# Side-chain changes in a minibinder against an ORC1/DEAH AAA+ ATPase domain

The starting design was an 87-residue helical minibinder directed at an ORC1/DEAH AAA+ ATPase domain-containing protein from Chloroflexota.

Target: MTHSPFRKHIFIENAFEKRFQAMLHAAWHNRSWHVIVADPGAGKTMGIRDMQKKAGSRTVLAVVAPKNNDDEQALGDQIFTALGLPLRGHWRTRKPKLMGYLHQYGTECLIVDDAHDLSLEHLMFIKEVTDQGRLQYDHPLGLCLVAAGRGNTIPLKLTLDQPDPTWLQ

Starting design: MSDDDRLADRYPDPDMGGLMFAALLGEDISDEEVDEAARRQRERLEGGPSDEQLALQWEAMLSVTKNPAAIARLERAAAYLRRRARR

This is the structural model for those sequences.
């Protein structure tokens, strides 16, 4: 081994973390939508936590895509739980209220981690919520889908070298 | 195709991130819509990515995508971005 795995891991995490935070800031400030594909273990959890500490955990809301559960309710329940809301009542009754809660709590950006596990039903549900926010509440949501790559198909250079000299804080 | 079926009517001003989300939903994406999304991204992000960098991003998402409809849309858009990059 030509170098310590510990030192290489720290270097990659720091560079990725700064680029990742810049992309999260863009989604947050611009209410824009991003899809990020990164190698497993690239420090994305810490980047999400750092953003939430700066913004507030309800302002920048983070959830994890439900593994092996394609129902929209599984993702919706993650969002309710992240807001600190109980899962009382039938999903059909809770679903139309979700964007109202996001509006009430001032959520500006939704981050979905492990986005490679999202089903079509999950994605359609996200689209419905964002449409309702825009059309009914005049409340655009930033969106950041964070997928884990397979290690051999996502160039580290692509993730780290993405040019954006105008990234917002 | 009617105005109600246009991507811009169902997705507000998509840049490349919003367009990729539409592709993940299996939306049929025209070459014109790719051109407009790339233009919007450059307007929003000074020094936005080249067509080759965009193609690499879409190919990376394709590599982890399982939904057949989304795969078809990502493949088509990535191939178009590669053709744009050669011009």
């Amino acid at each position: 081994m030509t170098h310590s795995p510990f030192r290489k891991h720290i270097f990659i995490e720091n560079a990725f973390e700064k680029r990742f935070q810049a992309m999260l800031h863009a989604a947050w400030h611009n209410r824009s939508w991003h899809v990020i594909v990164a190698d497993p273990g690239a420090g994305k959890t810490m980047g999400i936590r750092d953003m939430q500490k700066k913004a507030g955990s309800r302002t920048v809301l983070a959830v994890v895509a439900p593994k092996n559960n394609d129902d929209e309710q599984a993702l919706g329940d993650q969002i309710f739980t992240a807001l600190g809301l109980p899962l009382r009542g039938h999903w059909r009754t809770r679903k139309p209220k979700l964007m109202g809660y996001l509006h009430q709590y001032g959520t500006e950006c939704l981050i979905v981690d492990d986005a490679h596990d999202l089903s079509l039903e999950h994605l359609m549900f996200i689209k419905e919520v964002t449409d309702q926010g825009r059309l009914q509440y005049d409340h655009p949501l930033g969106l950041c889908l964070v997928a884990a790559g397979r290690g051999n198909t996502i160039p580290l250079k692509l993730t780290l070298d993405q040019p954006d000299p105008t990234w917002l804080q | 195709m009617s105005d109600d079926d246009r991507l811009a009517d169902r997705y507000p001003d998509p840049d490349m991130g919003g367009l990729m989300f539409a592709a993940l939903l299996g939306e049929d994406i025209s070459d014109e819509e790719v051109d407009e999304a790339a233009r919007r991204q450059r307007e929003r992000l000074e020094g936005g990515p080249s067509d080759e960098q965009l193609a690499l991003q879409w190919e990376a998402m394709l590599s982890v995508t399982k939904n057949p409809a989304a795969i078809a849309r990502l493949e088509r858009a990535a191939a178009y971005l590669r053709r744009r990059a050669r011009r």

Binder helix 2 laid M20, F21 and L25 against a largely hydrophobic target surface that included W33, V35, L123 and I126. Nearby, binder R10, Y11 and P12 met target K127 and R134, while helix 4 lay across target V37, H116 and R150. All structures and binding outcomes here were computed, and none came from experiment. Each mutant was made from the baseline, the best design up to that point.

## Q57L/M61P/V64F

The Q57L/M61P/V64F mutant was predicted to bind about as well as the baseline and was not retained. In a shifted pose, the larger F64 reached target V35, V37 and A147 as well as H116. P61 gave up most of methionine's packing on target V35 and V37, and position 57 stayed unengaged. Gain and loss may have cancelled.

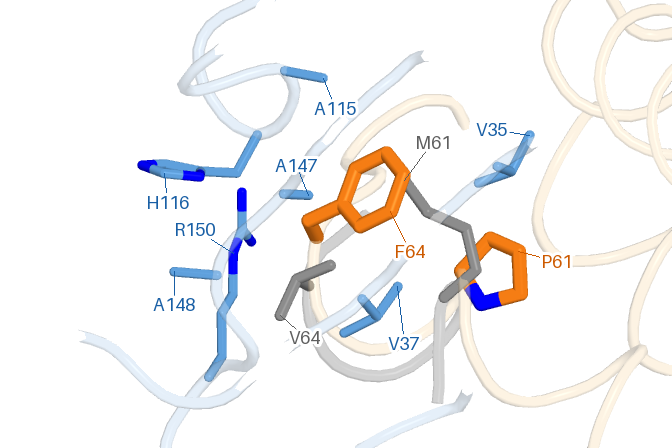
V64F and M61P near target V35, V37, H116 and A147, with old side chains in gray, new ones in orange and target residues in blue. Only one of the repeated predictions is pictured each time, with dashes for its possible hydrogen bonds; the discussion ignores those that don't recur across predictions.

## R10F/S30G/K66S

For R10F/S30G/K66S, the predicted strength of binding fell sharply. The binder moved, losing both the backbone hydrogen bond from position 10 to target K127 and the packing of Y11 on that lysine. Positions 30 and 66 had no stable contact before or after, although they could have affected the fold.

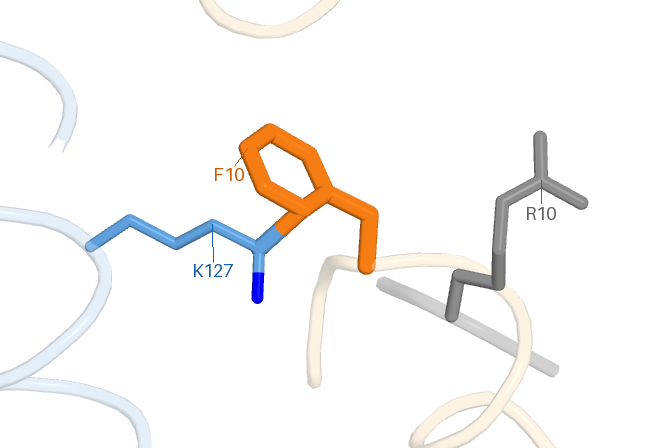
R10F and target K127, with the old binder superposed on the new pose.

## R10E/L25E

Modelled binding was greatly diminished by R10E/L25E, and no reliable pose emerged. Binder L25 had rested on target L123, M124 and K127. A carboxylate would be costly to bury there, but the charge reversal at position 10 may also have contributed.

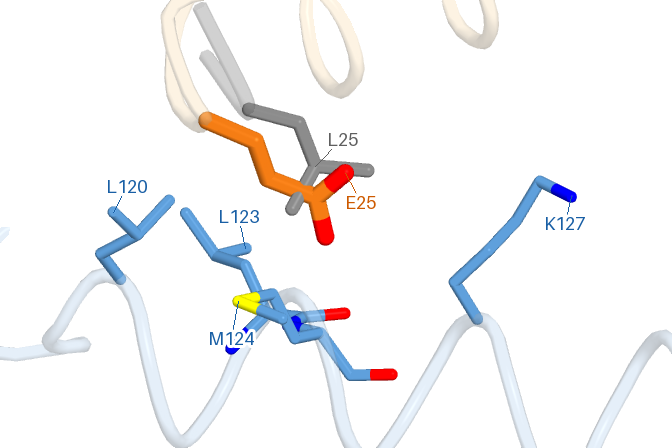
L25E near target L120, L123, M124 and K127, with the mutant superposed on the earlier pose.

## R10M/V64A

With R10M/V64A, predicted affinity was lower than the baseline's. M10 kept the backbone hydrogen bond to target K127, so that bond did not require arginine. A64 only grazed target A115 and H116, where valine had packed against the histidine. This lost bulk was a plausible cause, though it was not tested alone.

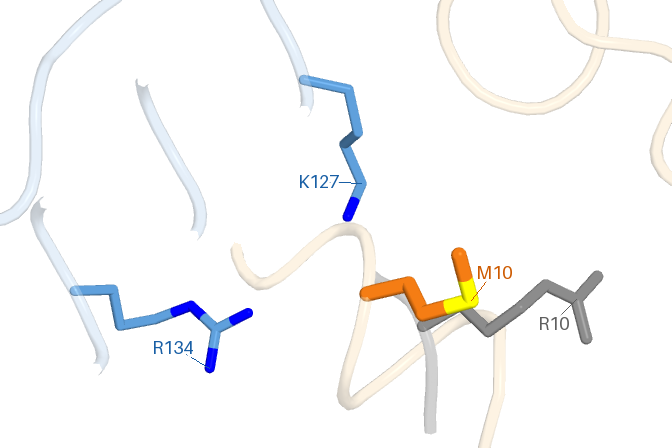
R10M beside target K127 and R134.

## P12I

The P12I mutant was computed to be a much poorer binder than the baseline. Proline had packed on target R134 from the loop after helix 1, whereas the mutant could not be placed with confidence. The rigid ring may have helped shape the loop in this background.

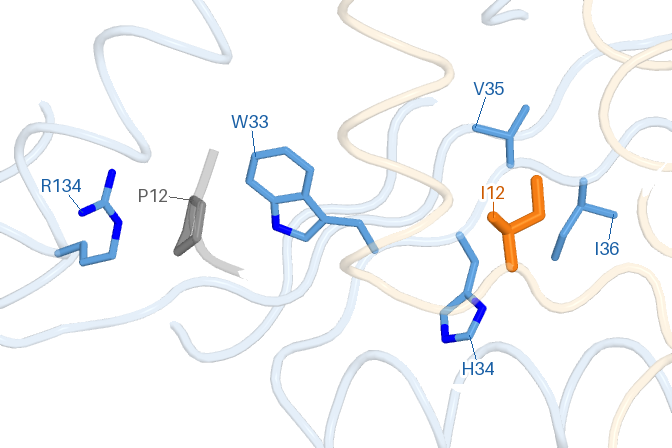
P12I near target W33, V35 and R134, with the mutant superposed on the earlier pose.

## F21Y/A60P/N67Y

For F21Y/A60P/N67Y, expected binding weakened. Y21 hydrogen-bonded to the backbone of target L123 but lost phenylalanine's packing on K127 and L145. Y67 gained packing and a hydrogen bond at target L120, and P60 stayed on V37. A hydroxyl in a nonpolar pocket, or a proline within helix 4, could have outweighed the gains.

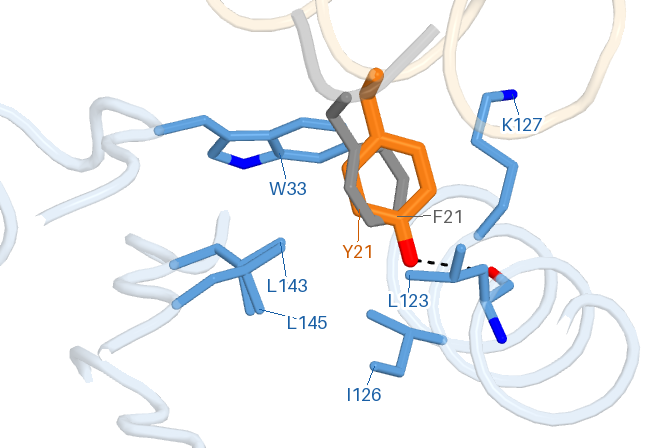
F21Y among target W33, L123, I126, K127, L143 and L145.

## A38I

Predicted binding was enhanced by A38I, which became the baseline. Neither residue at this helix 3 position made lasting contact with the target, so direct contacts did not explain the gain. The pose shifted, perhaps because isoleucine altered packing within the binder.

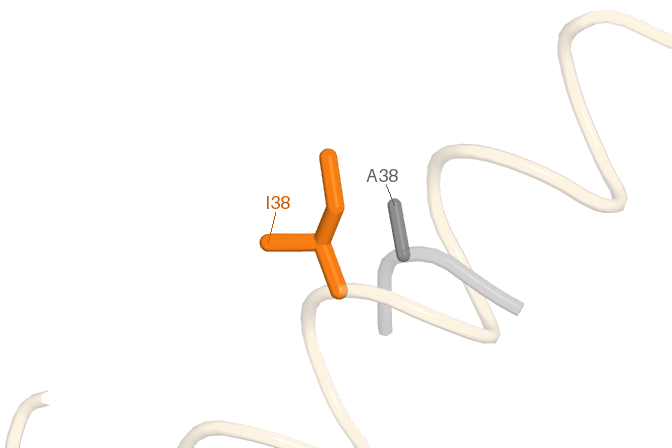
A38I, with no target residue close enough to be drawn.

## P12I on the A38I baseline

When P12I was added to A38I, computed affinity dropped steeply. I12 lost proline's contact with target R134 and found no replacement. Binder Y11 moved from target K127 to R134, and the backbone hydrogen bond from binder R10 to K127 disappeared, suggesting that the whole segment had slipped.

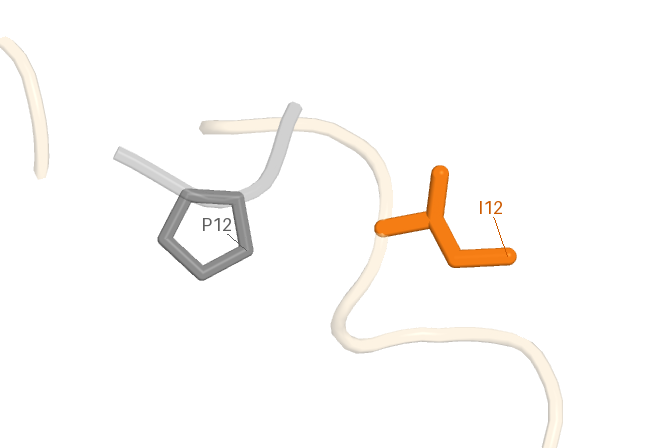
P12I, with the old binder superposed on the new pose and no target residue close enough to be drawn.

## S63R

The S63R mutant was predicted to bind about as well as the baseline, which stayed unchanged. The backbone hydrogen bond from this helix 4 position to target R150 gave way to a glancing contact, apparently at little cost.

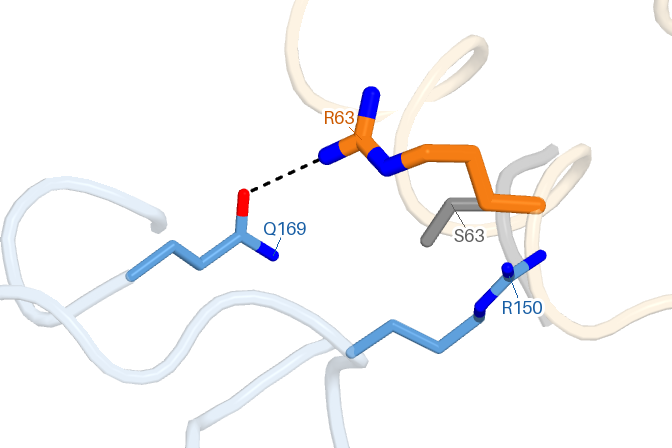
S63R near target R150 and Q169.

## D15G/S63R

For D15G/S63R, the modelled strength of binding grew, and both changes were carried forward. R63 again only brushed target R150, and G15 lost aspartate's faint contact with target S32 and W33. However, binder P12 moved from target R134 onto W33, and binder D13 packed on that tryptophan and hydrogen-bonded to its backbone. Because S63R alone had been neutral, glycine probably helped the loop settle, alone or together with R63.

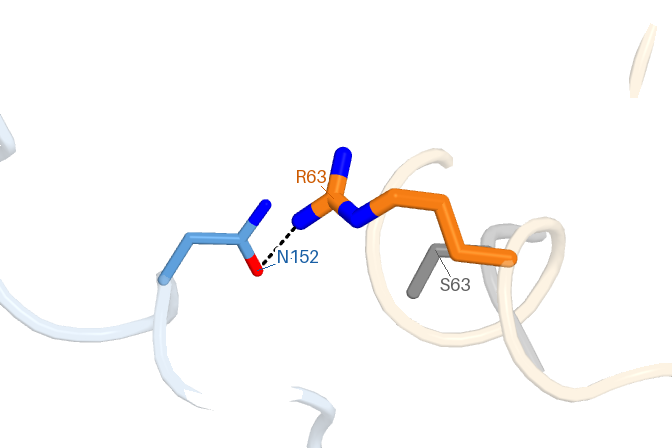
S63R near target N152.

## P12I/D51L/R84L

Expected binding was severely reduced by P12I/D51L/R84L. Position 12 left target W33 for R134. Binder R10 and Y11 lost their hold on target K127, and binder M61 left target V35. Positions 51 and 84, in helices 4 and 5, had no stable target contact before or after.

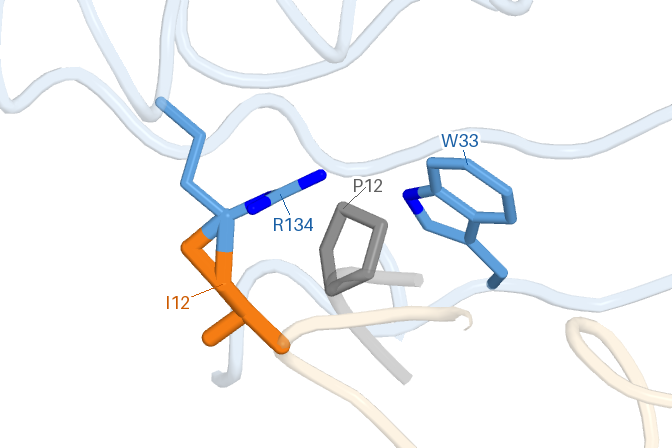
P12I with target W33 and R134.

## P12I/L62A/R84L

With P12I/L62A/R84L, predicted affinity rose, and this mutant became the baseline. I12 stayed on target W33 and also reached K127, while binder Y11 moved from K127 to R134. Binder R44 and Q57 gained hydrogen bonds involving backbone atoms with target N30 and V37, respectively, although binder M61 left V35. Neither A62 nor L84 engaged the target.

This mutant differed from the preceding one only at positions 51 and 62. Keeping D51, shortening L62, or both therefore seemed to permit a pose that suited isoleucine.

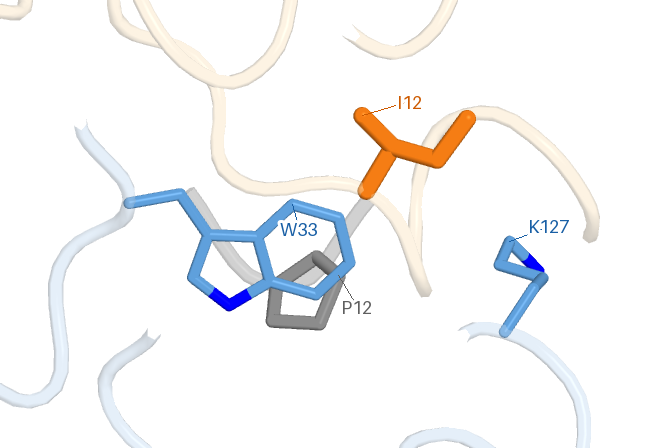
P12I with target W33 and K127, the old binder superposed on the new pose.

## G18R

The G18R mutant was modelled as a far weaker binder than the baseline. In helix 2, glycine had only skimmed target W33. Arginine packed on it and formed a salt bridge with target D131, but also approached the like-charged R134. Binder I12 left target W33 and K127 for R134, displacing Y11. Crowding and repulsion probably outweighed the salt bridge.

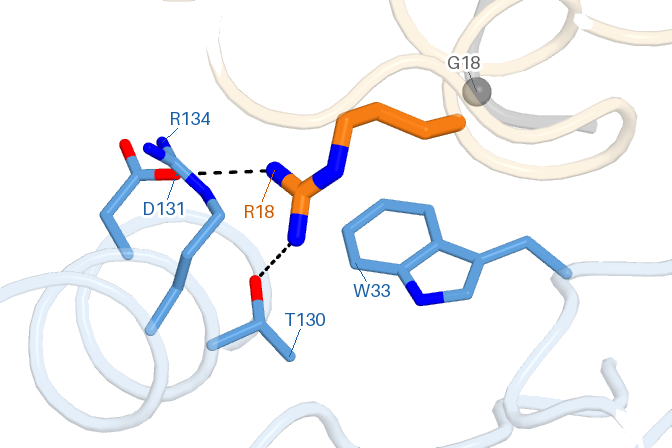
G18R among target W33, T130, D131 and R134.

## Y11Q/F21N/E52L

For Y11Q/F21N/E52L, predicted binding declined steeply, and no dependable pose was found. Binder Y11 had lain on target D131 and R134, and F21 had filled the hydrophobic pocket, whereas E52 had made no stable contact. Replacing both rings with smaller amides probably removed essential packing.

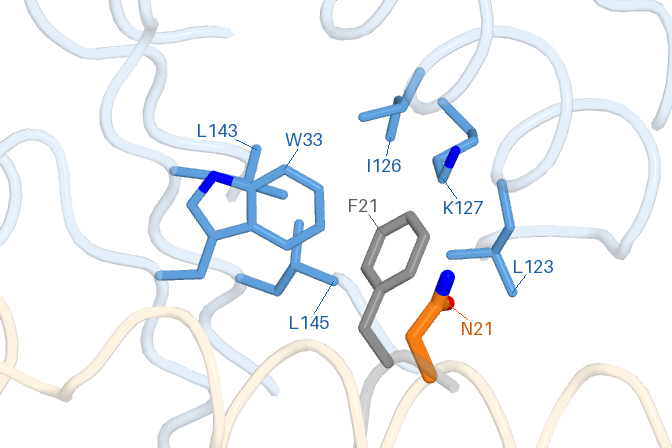
F21N among target W33, L123, I126 and L145, with the mutant superposed on the earlier pose.

## A8K/P49V

Computed binding was much diminished by A8K/P49V, again without a reliable pose. Binder A8 in helix 1 had not engaged the target, and the loop residue P49 had only grazed target R19. These contacts did not account for the loss.

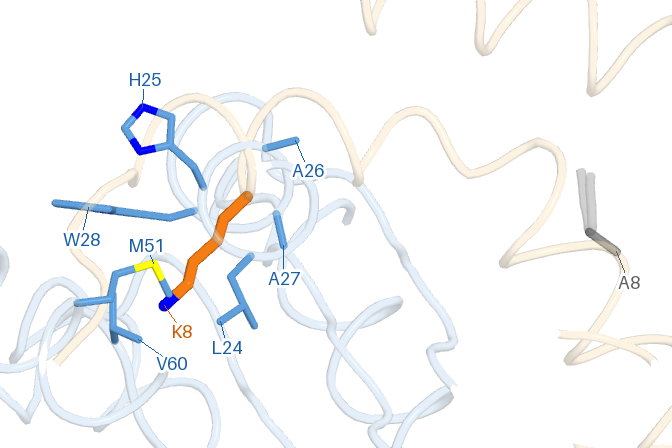
A8K near target H25, A26 and W28, with the mutant superposed on the earlier pose.

## A8P/G18A/F21M

With A8P/G18A/F21M, expected affinity fell far below the baseline's. M21 kept target W33, L123 and I126 but no longer reached K127, L143 or L145, suggesting that it filled the pocket less well than a ring. Binder I12 and D13 also lost their packing on target W33. A18 only skimmed that tryptophan and P8 stayed unengaged, though proline could have distorted helix 1.

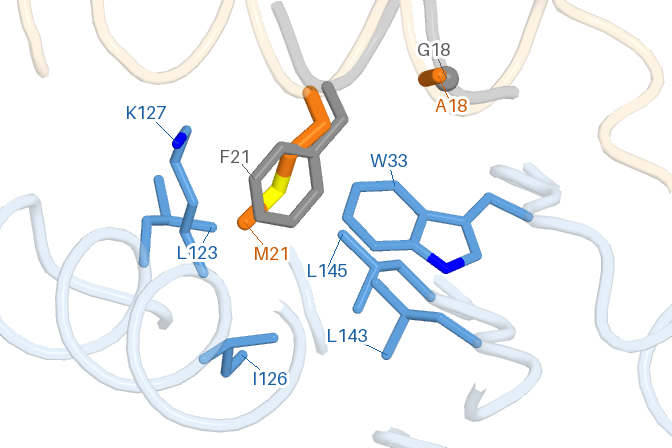
F21M and G18A near target W33, L123, I126, L143 and L145.

## Final design and target preferences

The best design overall was P12I/D15G/A38I/L62A/S63R/R84L, predicted to bind far better than the starting design and with a confidently modelled interface.

Final design: MSDDDRLADRYIDPGMGGLMFAALLGEDISDEEVDEAIRRQRERLEGGPSDEQLALQWEAMARVTKNPAAIARLERAAAYLRRLARR

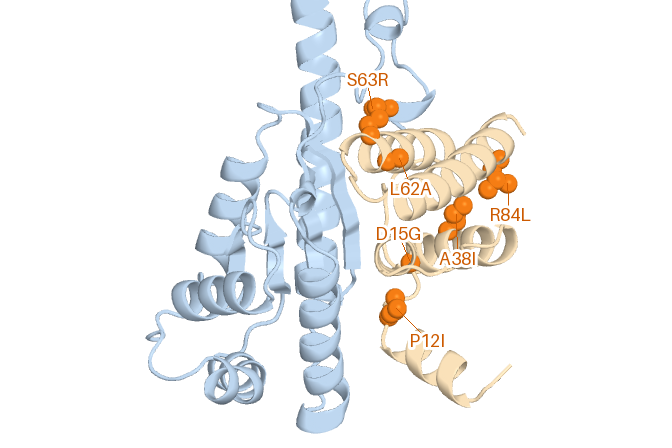
The final complex, with the target in pale blue, the binder in pale orange and side chains that differ from the start as orange spheres.

The predictions favored phenylalanine at binder position 21, in the pocket formed by target W33, L123, I126, K127, L143 and L145, flanked by nonpolar M20 and L25. Every mutant that replaced F21 or L25 fared worse, although each carried other changes. Around target W33, the models favored binder D13 bonding to the backbone, glycine at 15 and 18, and Y11 lying on target D131 and R134. Isoleucine at 12 was favored only in a background where it packed on target W33 and K127.

In helix 4, the favored arrangement placed Q57, A60 and M61 on target V37 and a hydrophobic residue larger than alanine at 64 against H116. Position 63 accepted serine or arginine, with R63 hydrogen-bonding to target R150 and N152 in the final model. Away from the interface, isoleucine was favored at 38. The predictions argued against polar groups in the hydrophobic patch, a bulky cation at 18, and new contacts gained at the expense of the loop's hold on target W33.